Engineer: An arginine offers a positive charge beside the isoleucines on the strands of this site. The target is an Mce-associated membrane protein from Nonomuraea, and the binder is a 64-residue minibinder.

Target: MRRAAIMTGLLPALMMAATACAADEPPPLPRAAAEAPPPTEAPPPTEQPSESATPDKQEEEIPTGPRTVRLAEGLRARIEWPADPDPLVKLMVDQYIGTRKALAEGATSYAENMEYEAAEQAGGWLQEHAAKGHTIRGIGRIYNVRIRSVQGRGAQVDACLDESGIRVVSTGTGKTVSKRSSDPYALSVIAHRGQDGRWLIRTYIEARERCVR

Starting binder: MKTLSYFFKNADVETLLFLTDLYVYKGVKEEDLEEAEEFYKENKGSNTSLDDLVEEFLKKLKER

In silico complex, binder last:
């Protein structure tokens, strides 16, 4: 009630940063007109400029074929990207990468593509491991990533996980305390497209069903 | 009994949104998901939102 009103009021107030400095401004007005009270809420991204760590990455970015990437110290993922690139495939793979980076190093990027409840559920899983002083090492594998269906603003993406090469390690002793499942298992993501057209994870479930292909 | 895996293989996405909200966020048990699917099919459409259907099903379960 009053608290909410205050919060709402604060959002607009952030716009005043445009007066600051710096930098300012007055560059010839790129924004001349247009775009930029950055701090408000970020103005609607004019296009990708601001966020991308490297602006040109977005255009070439969805890999195909098998790739192995380093996620953290002593942790790698082998990703068997399907031949047909698609943002929903990337969403699935990024969820896997993001949660494992978070587990190993405390990264938070996993939540960027999750609706609130999914991010809280993932956060709870991560907190459980952190509270035990556990991290992971080794190599995980995600494969057979496929879009099962798209209907309206909803989508289902399925994948197989093989984490038999992953060990749970105590951060205090450096010793293995357990291993992840020896059998490949299924992962499903239910995604929902927001008003801005961007897919976010509504729910994900690592099923107990074996993943034989 | 239809399992969660069965629904992920066979249900359409709208049904999955309903079932997974119930299962993951509302704590509905796997054994009640078949009843939930039937409820959704009978009650979807019209002007009823997904959230309203979720709450209506939860009320039905509580009264059972």
């Amino acid at each position: 009630m009053r608290r909410a009103a205050i919060m709402t009021g604060l959002l607009p107030a952030l716009m005043m940063a445009a007066t600051a400095c710096a930098a300012d401004e007055p560059p010839p007005l790129p924004r001349a007109a247009a775009e930029a009270p950055p701090p408000t809420e970020a103005p609607p991204p004019t296009e990708q400029p601001s966020e991308s760590a490297t602006p040109d990455k977005q255009e070439e970015e969805i890999p195909t074929g098998p790739r192995t990437v380093r996620l953290a110290e002593g942790l790698r993922a082998r990703i068997e990207w399907p031949a047909d690139p698609d943002p929903l495939v990337k969403l699935m793979v990024d969820q896997y990468i993001g949660t494992r980076k978070a587990l190993a190093e405390g990264a938070t990027s996993y939540a960027e593509n999750m609706e609130y409840e999914a991010a809280e559920q993932a956060g709870g899983w991560l907190q459980e491991h952190a509270a035990k002083g556990h991290t992971i090492r080794g190599i995980g594998r995600i494969y057979n990533v496929r879009i099962r269906s798209v209907q309206g603003r909803g989508a289902q993406v399925d994948a197989c996980l093989d984490e038999s090469g992953i060990r749970v390690v105590s951060t205090g002793t450096g010793k293995t305390v357990s291993k992840r499942s020896s059998d490949p298992y299924a992962l499903s993501v239910i995604a929902h497209r927001g008003q801005d057209g961007r897919w976010l994870i509504r729910t994900y479930i690592e099923a107990r069903e074996r993943c034989v292909r | 009994m239809k399992t969660l895996s069965y629904f992920f293989k066979n249900a359409d996405v709208e049904t999955l949104l309903f079932l997974t909200d119930l299962y993951v966020y509302k704590g509905v048990k796997e054994e009640d998901l078949e009843e939930a699917e039937e409820f959704y099919k009978e009650n979807k459409g019209s002007n009823t939102s997904l959230d309203d259907l979720v709450e209506e099903f939860l009320k039905k379960l509580k009264e059972r």

Analyst: Structures and outcomes alike are computed rather than measured, with each change's effect inferred from a modelled complex. Every candidate is compared with the template, the best design so far.

Engineer: The binder's Val24, on helix 2, rests against the target's Thr203 and Ile205. What does p.Val24Gln do?

Analyst: It is predicted to be neutral, so the template stays. Gln24 meets target Glu117 in a shifted pose. Contacts form with target Gln151 while bonds to target Arg202 are lost, which may balance out.

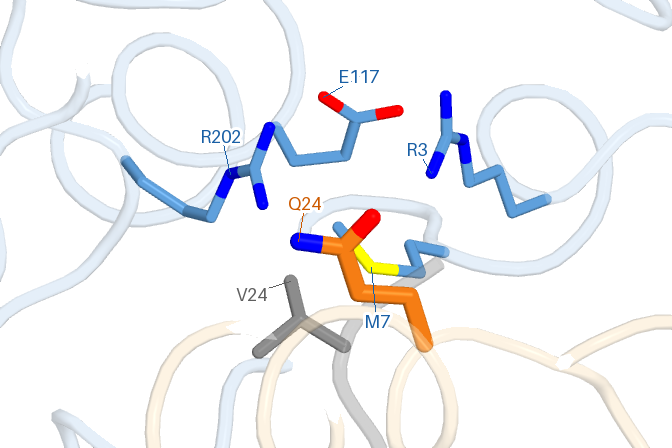
The p.Val24Gln change, old side chain gray and new orange, with target residues including Glu117 and Arg202 in blue. Here and below, any dashes link polar atoms that lie close in one sampled model; a bond that most other predictions lack is treated as absent in the text.

Engineer: Binder Asp21, also on helix 2, forms a salt bridge with that arginine, Arg202. How about p.Asp21His?

Analyst: Predicted binding is weaker, and the binder has no reliable placement. Histidine is mostly uncharged, so it probably cannot replace the charge pair.

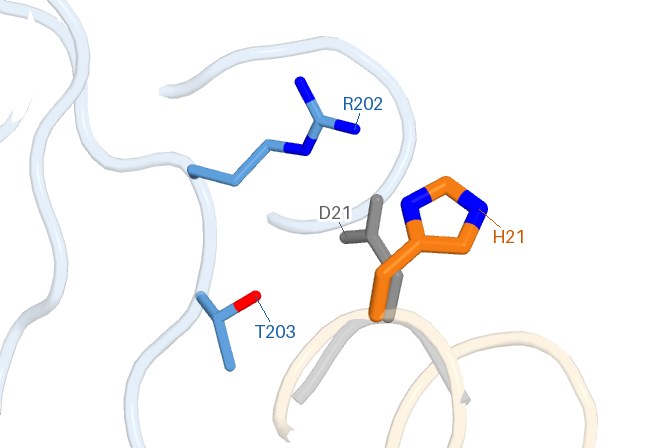
The p.Asp21His change beside target Arg202 and Thr203.

Engineer: And p.Asp21Thr, putting a small polar residue in place of the bridging aspartate?

Analyst: This candidate is expected to be a weaker binder. Its pose is uncertain, but a hydroxyl is plausibly a poor substitute for a carboxylate.

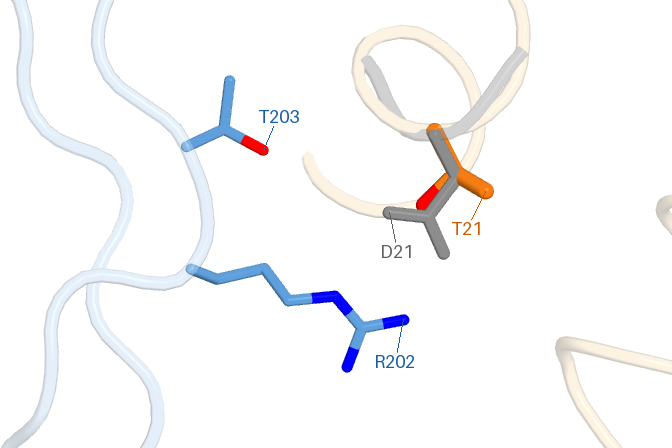
The p.Asp21Thr change with target Arg202 and Thr203.

Engineer: On helix 1, binder Leu4 leans on target Ile205. What follows from p.Leu4Gly?

Analyst: It is predicted to impair binding, and no dependable pose emerges. Glycine removes the hydrophobic side chain and tends to loosen helices; either could contribute.

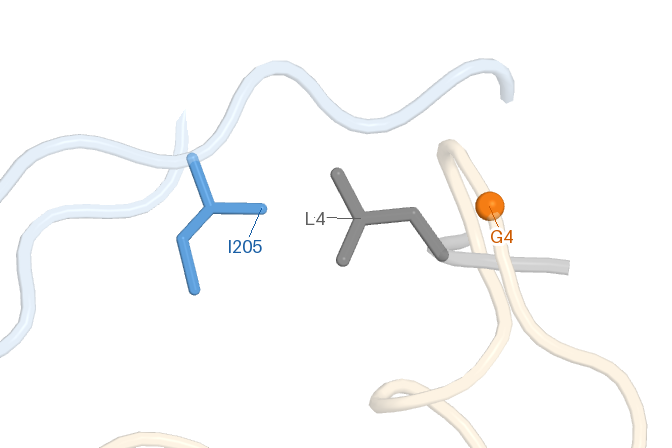
The p.Leu4Gly change near target Ile205.

Engineer: Binder Tyr25, on helix 2, lies against target Glu117 and hydrogen-bonds to the target backbone at Ala118 and Arg202. What about p.Tyr25Ser?

Analyst: The change is predicted to be deleterious. The new contacts are unclear, though serine is probably too short to put its hydroxyl where tyrosine does.

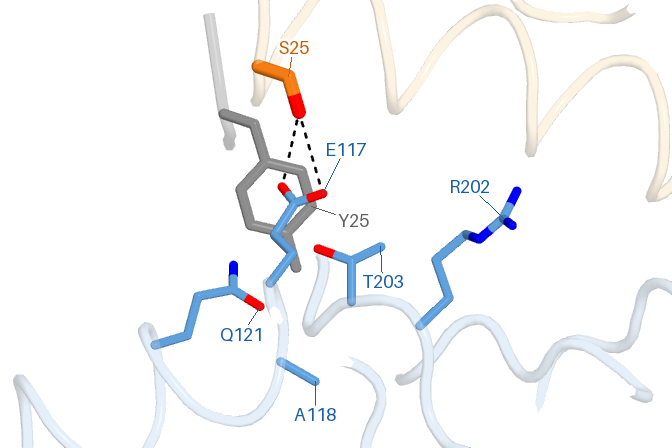
The p.Tyr25Ser change among target Glu117, Ala118, Gln121, Arg202 and Thr203.

Engineer: Lys9, on the binder's first helix, pairs with target Glu209. How does p.Lys9Arg fare?

Analyst: Predicted binding is about the same, and the template keeps lysine. Arg9 retains the salt bridge and adds a backbone hydrogen bond to target Arg148, while binder Asp12 meets target Gln151. Either positive side chain seems to serve.

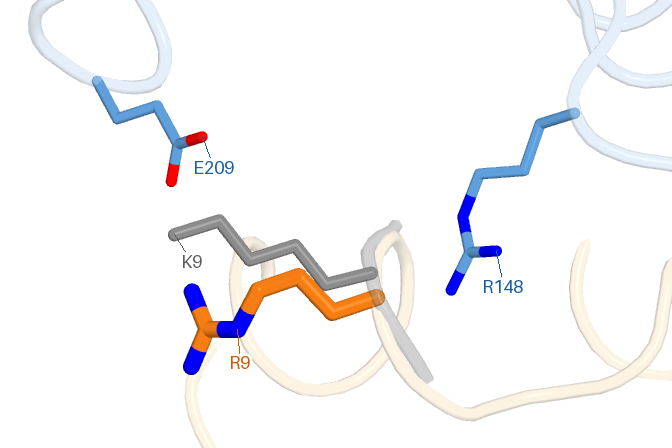
The p.Lys9Arg change with target Arg148 and Glu209.

Engineer: Suppose the aspartate paired with target Arg202 becomes its amide, p.Asp21Asn?

Analyst: That is predicted to impair binding, leaving the pose in doubt. Asparagine has nearly the same shape, which points to the missing charge as the cause.

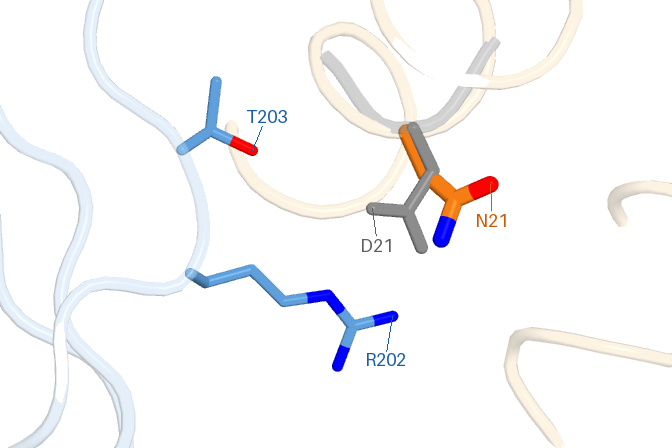
The p.Asp21Asn change beside target Arg202 and Thr203.

Engineer: Binder Val13, on helix 2, sits against target Ser149, Gly154 and Ala155. What happens with p.Val13Ser?

Analyst: The candidate is expected to be a weaker binder. It cannot be placed reliably, but those small target residues likely offer a surface that valine's methyl groups cover better than polar serine.

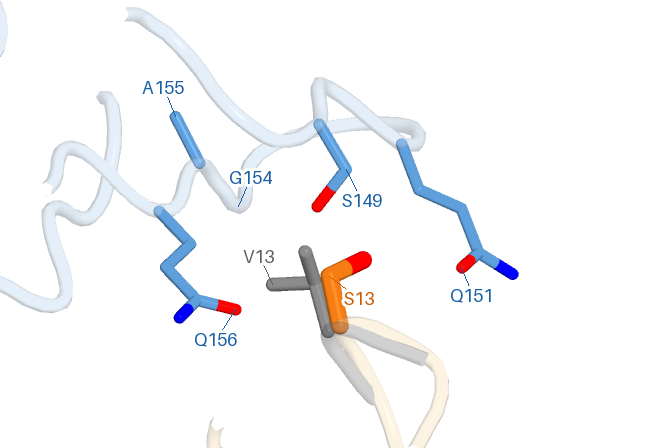
The p.Val13Ser change with target Ser149, Gln151, Gly154, Ala155 and Gln156.

Engineer: Binder Phe8, on helix 1, touches the target's Ser188, Ile190 and Ile205, with a backbone hydrogen bond to its Gln156. What of p.Phe8Leu?

Analyst: Predicted binding is far stronger, and this becomes the template. Leu8 gives up Ile190, keeps the other contacts and adds a backbone hydrogen bond to target Arg148. A smaller hydrophobic side chain may let the helix settle better against the strands.

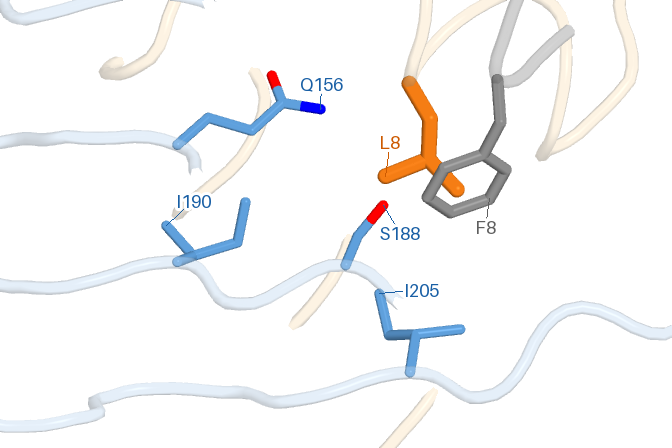
The p.Phe8Leu change among target Gln156, Ser188, Ile190 and Ile205.

Engineer: With Leu8 carried forward, binder Asp21 still pairs with target Arg202. How does p.Asp21Thr do here?

Analyst: It is predicted to be strongly deleterious against this template, with no trustworthy pose. Leu8 apparently cannot make up for losing the charge.

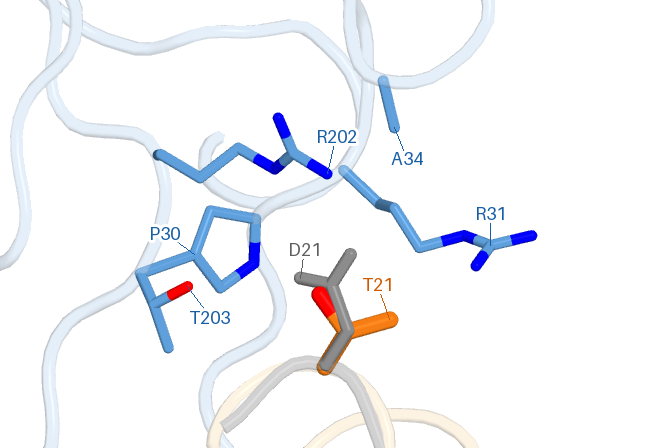
The p.Asp21Thr change in the Leu8 binder, with target residues including Arg202 and Thr203.

Engineer: Binder Tyr25 now contacts the target's Glu117 and the backbone of its Arg202. What does p.Tyr25Asp give?

Analyst: Predicted binding is much weaker. The geometry is unresolved, but aspartate lacks the ring and could be repelled by Glu117.

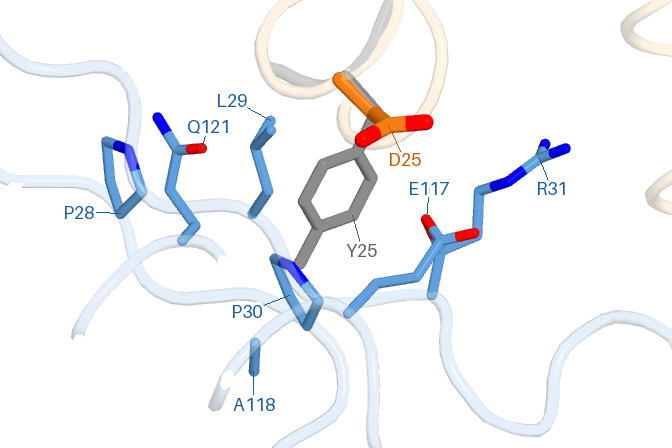
The p.Tyr25Asp change with target residues including Glu117, Ala118 and Gln121.

Engineer: Then what about p.Tyr25Lys, replacing the ring beside that glutamate with a positive charge?

Analyst: This too is expected to be a far weaker binder, without a settled pose. Since both charges fare badly, loss of the tyrosine itself is the likelier explanation.

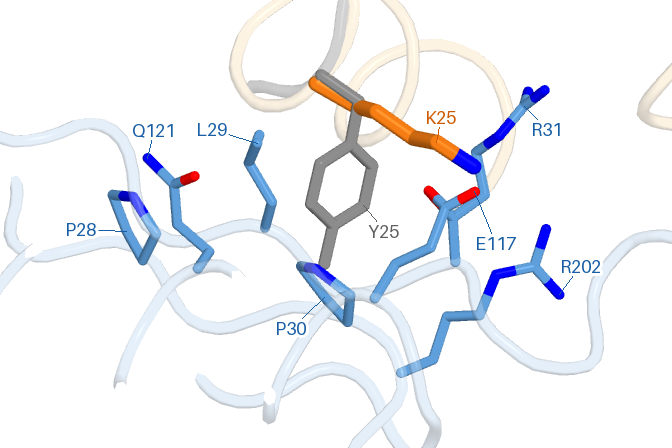
The p.Tyr25Lys change with target residues including Glu117, Gln121 and Arg202.

Engineer: Binder Glu55, on helix 4, has no consistent contact with the target. And p.Glu55Trp?

Analyst: It is predicted to be neutral and is not kept. The pose shifts and binder Glu30 pairs with target Arg208, but Trp55 finds no lasting partner, so it probably lies outside the interface.

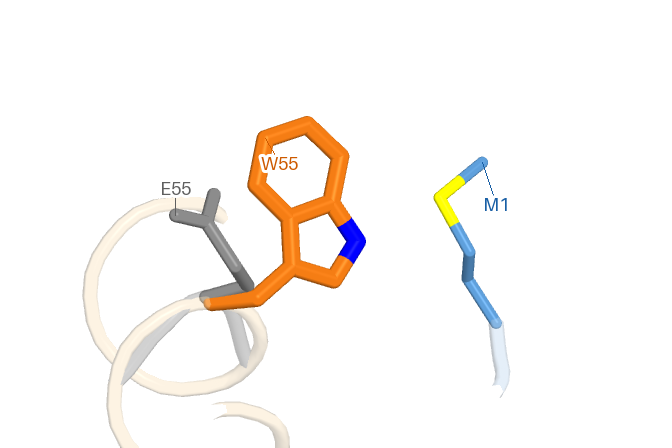
The p.Glu55Trp change with target Met1.

Engineer: What if p.Tyr25Gln replaces the tyrosine touching target Glu117 and Arg202 with an uncharged amide?

Analyst: It is predicted to impair binding severely, and the binder's position is unclear. Hydrogen-bonding ability alone seems insufficient without the ring's reach and flat surface.

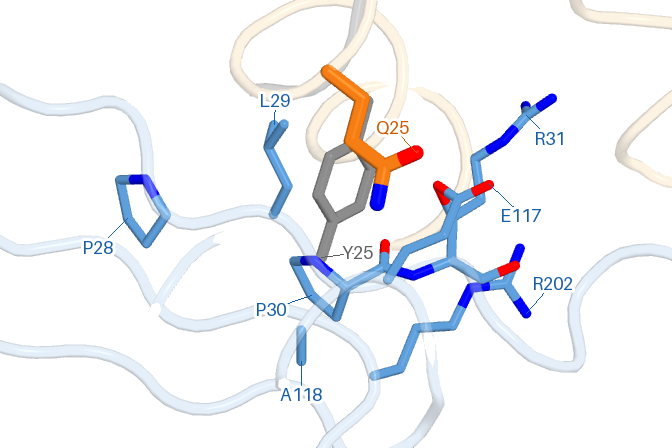
The p.Tyr25Gln change with target residues including Glu117, Ala118 and Arg202.

Engineer: How about p.Asp21Glu, lengthening the side chain that bridges to target Arg202?

Analyst: Predicted binding is essentially unchanged, so aspartate stays. Glu21 keeps the salt bridge, although the pose moves and binder Leu8, Lys9 and Ala11 lose backbone hydrogen bonds to target Arg148. Charge appears to matter more than length, and those backbone bonds look dispensable.

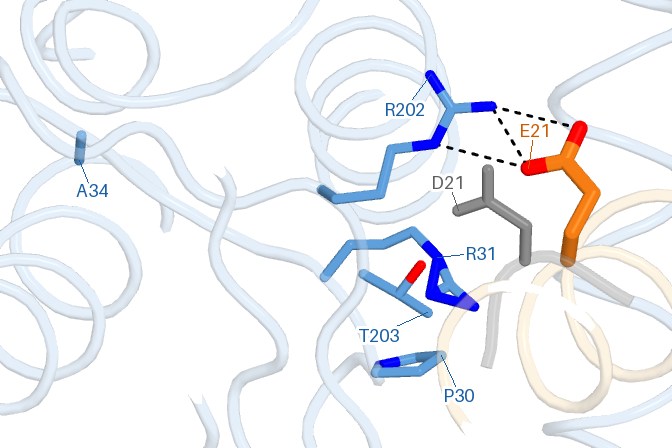
The p.Asp21Glu change with target residues including Arg202 and Thr203.

Engineer: Binder Leu17, on helix 2, nestles against target Ile190, His192 and Arg202. What does p.Leu17Met do?

Analyst: It is predicted to improve binding, and Met17 joins Leu8 in the template. It touches the same residues in a shifted pose, where binder Tyr25 reaches target Gln121 and binder Ala11 loses its bond to target Arg148. Flexible methionine may fit more comfortably, though the contacts don't establish why.

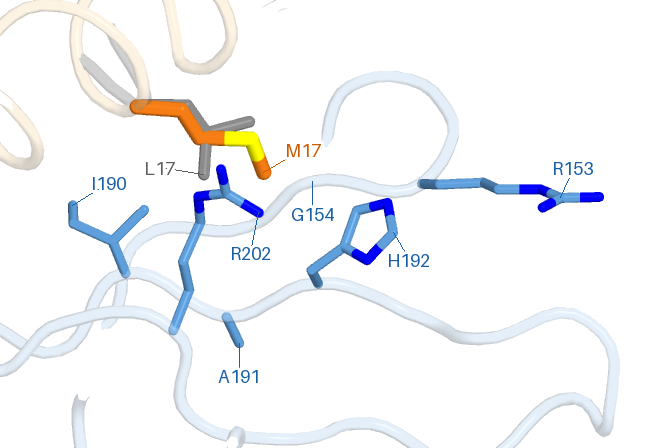
The p.Leu17Met change with target residues including Ile190, His192 and Arg202.

Engineer: Asp12, in the binder loop before helix 2, only grazes target Gln151. What about p.Asp12Pro?

Analyst: The change is predicted to be neutral, and the template stands. Pro12 also just brushes Gln151, while binder Tyr25 loses target Gln121. The loop seems to accommodate proline's rigidity.

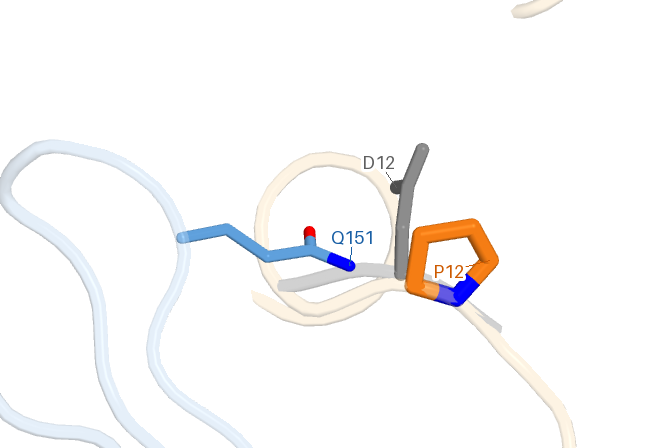
The p.Asp12Pro change near target Gln151.

Engineer: And p.Asp12Tyr, at that same glancing contact?

Analyst: Predicted binding is far weaker, with no credible pose. So faint a contact doesn't explain this. Proline's result argues against a need for charge, so perhaps the bulky ring disturbs the loop or its approach to the target.

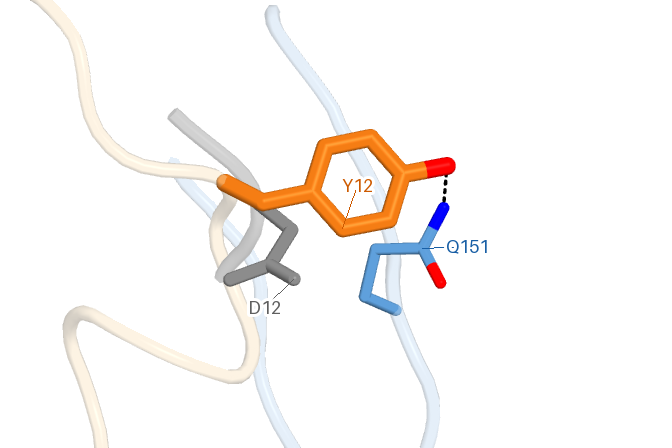
The p.Asp12Tyr change near target Gln151.

Engineer: Which design ranks highest overall?

Analyst: The one carrying p.Phe8Leu and p.Leu17Met. It is expected to be a far stronger binder than the start, and its interface is confidently modelled.

Its sequence: MKTLSYFLKNADVETLMFLTDLYVYKGVKEEDLEEAEEFYKENKGSNTSLDDLVEEFLKKLKER

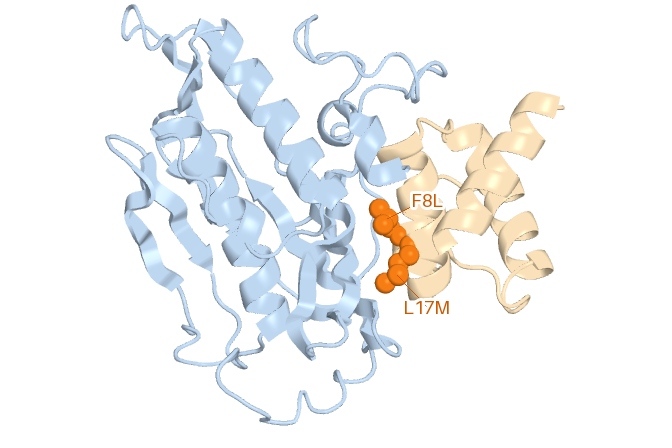
The whole final complex, target pale blue and binder pale orange, with the changed side chains Leu8 and Met17 as orange spheres.

Engineer: What does this target want from a binder?

Analyst: The predictions favor two helices laying nonpolar side chains across the target's strands. That means leucine over phenylalanine at binder position 8, against target Ser188; valine over serine at 13, against target Gly154 and Ala155; and methionine over leucine at 17, against target Ile190, His192 and Arg202. Binder Leu16 and Thr20 extend that surface, though no candidate varies them.

They also favor an acid at binder position 21 for the side chain of target Arg202, and tyrosine at 25 to reach that arginine's backbone and the target helix around Glu117. Lysine or arginine at 9 suits target Glu209, while glutamine at 24, tryptophan at 55 and proline at 12 make little predicted difference. They argue against removing the negative charge at 21, trading Tyr25 for a nonaromatic polar or charged residue, or placing glycine at 4 or tyrosine at 12.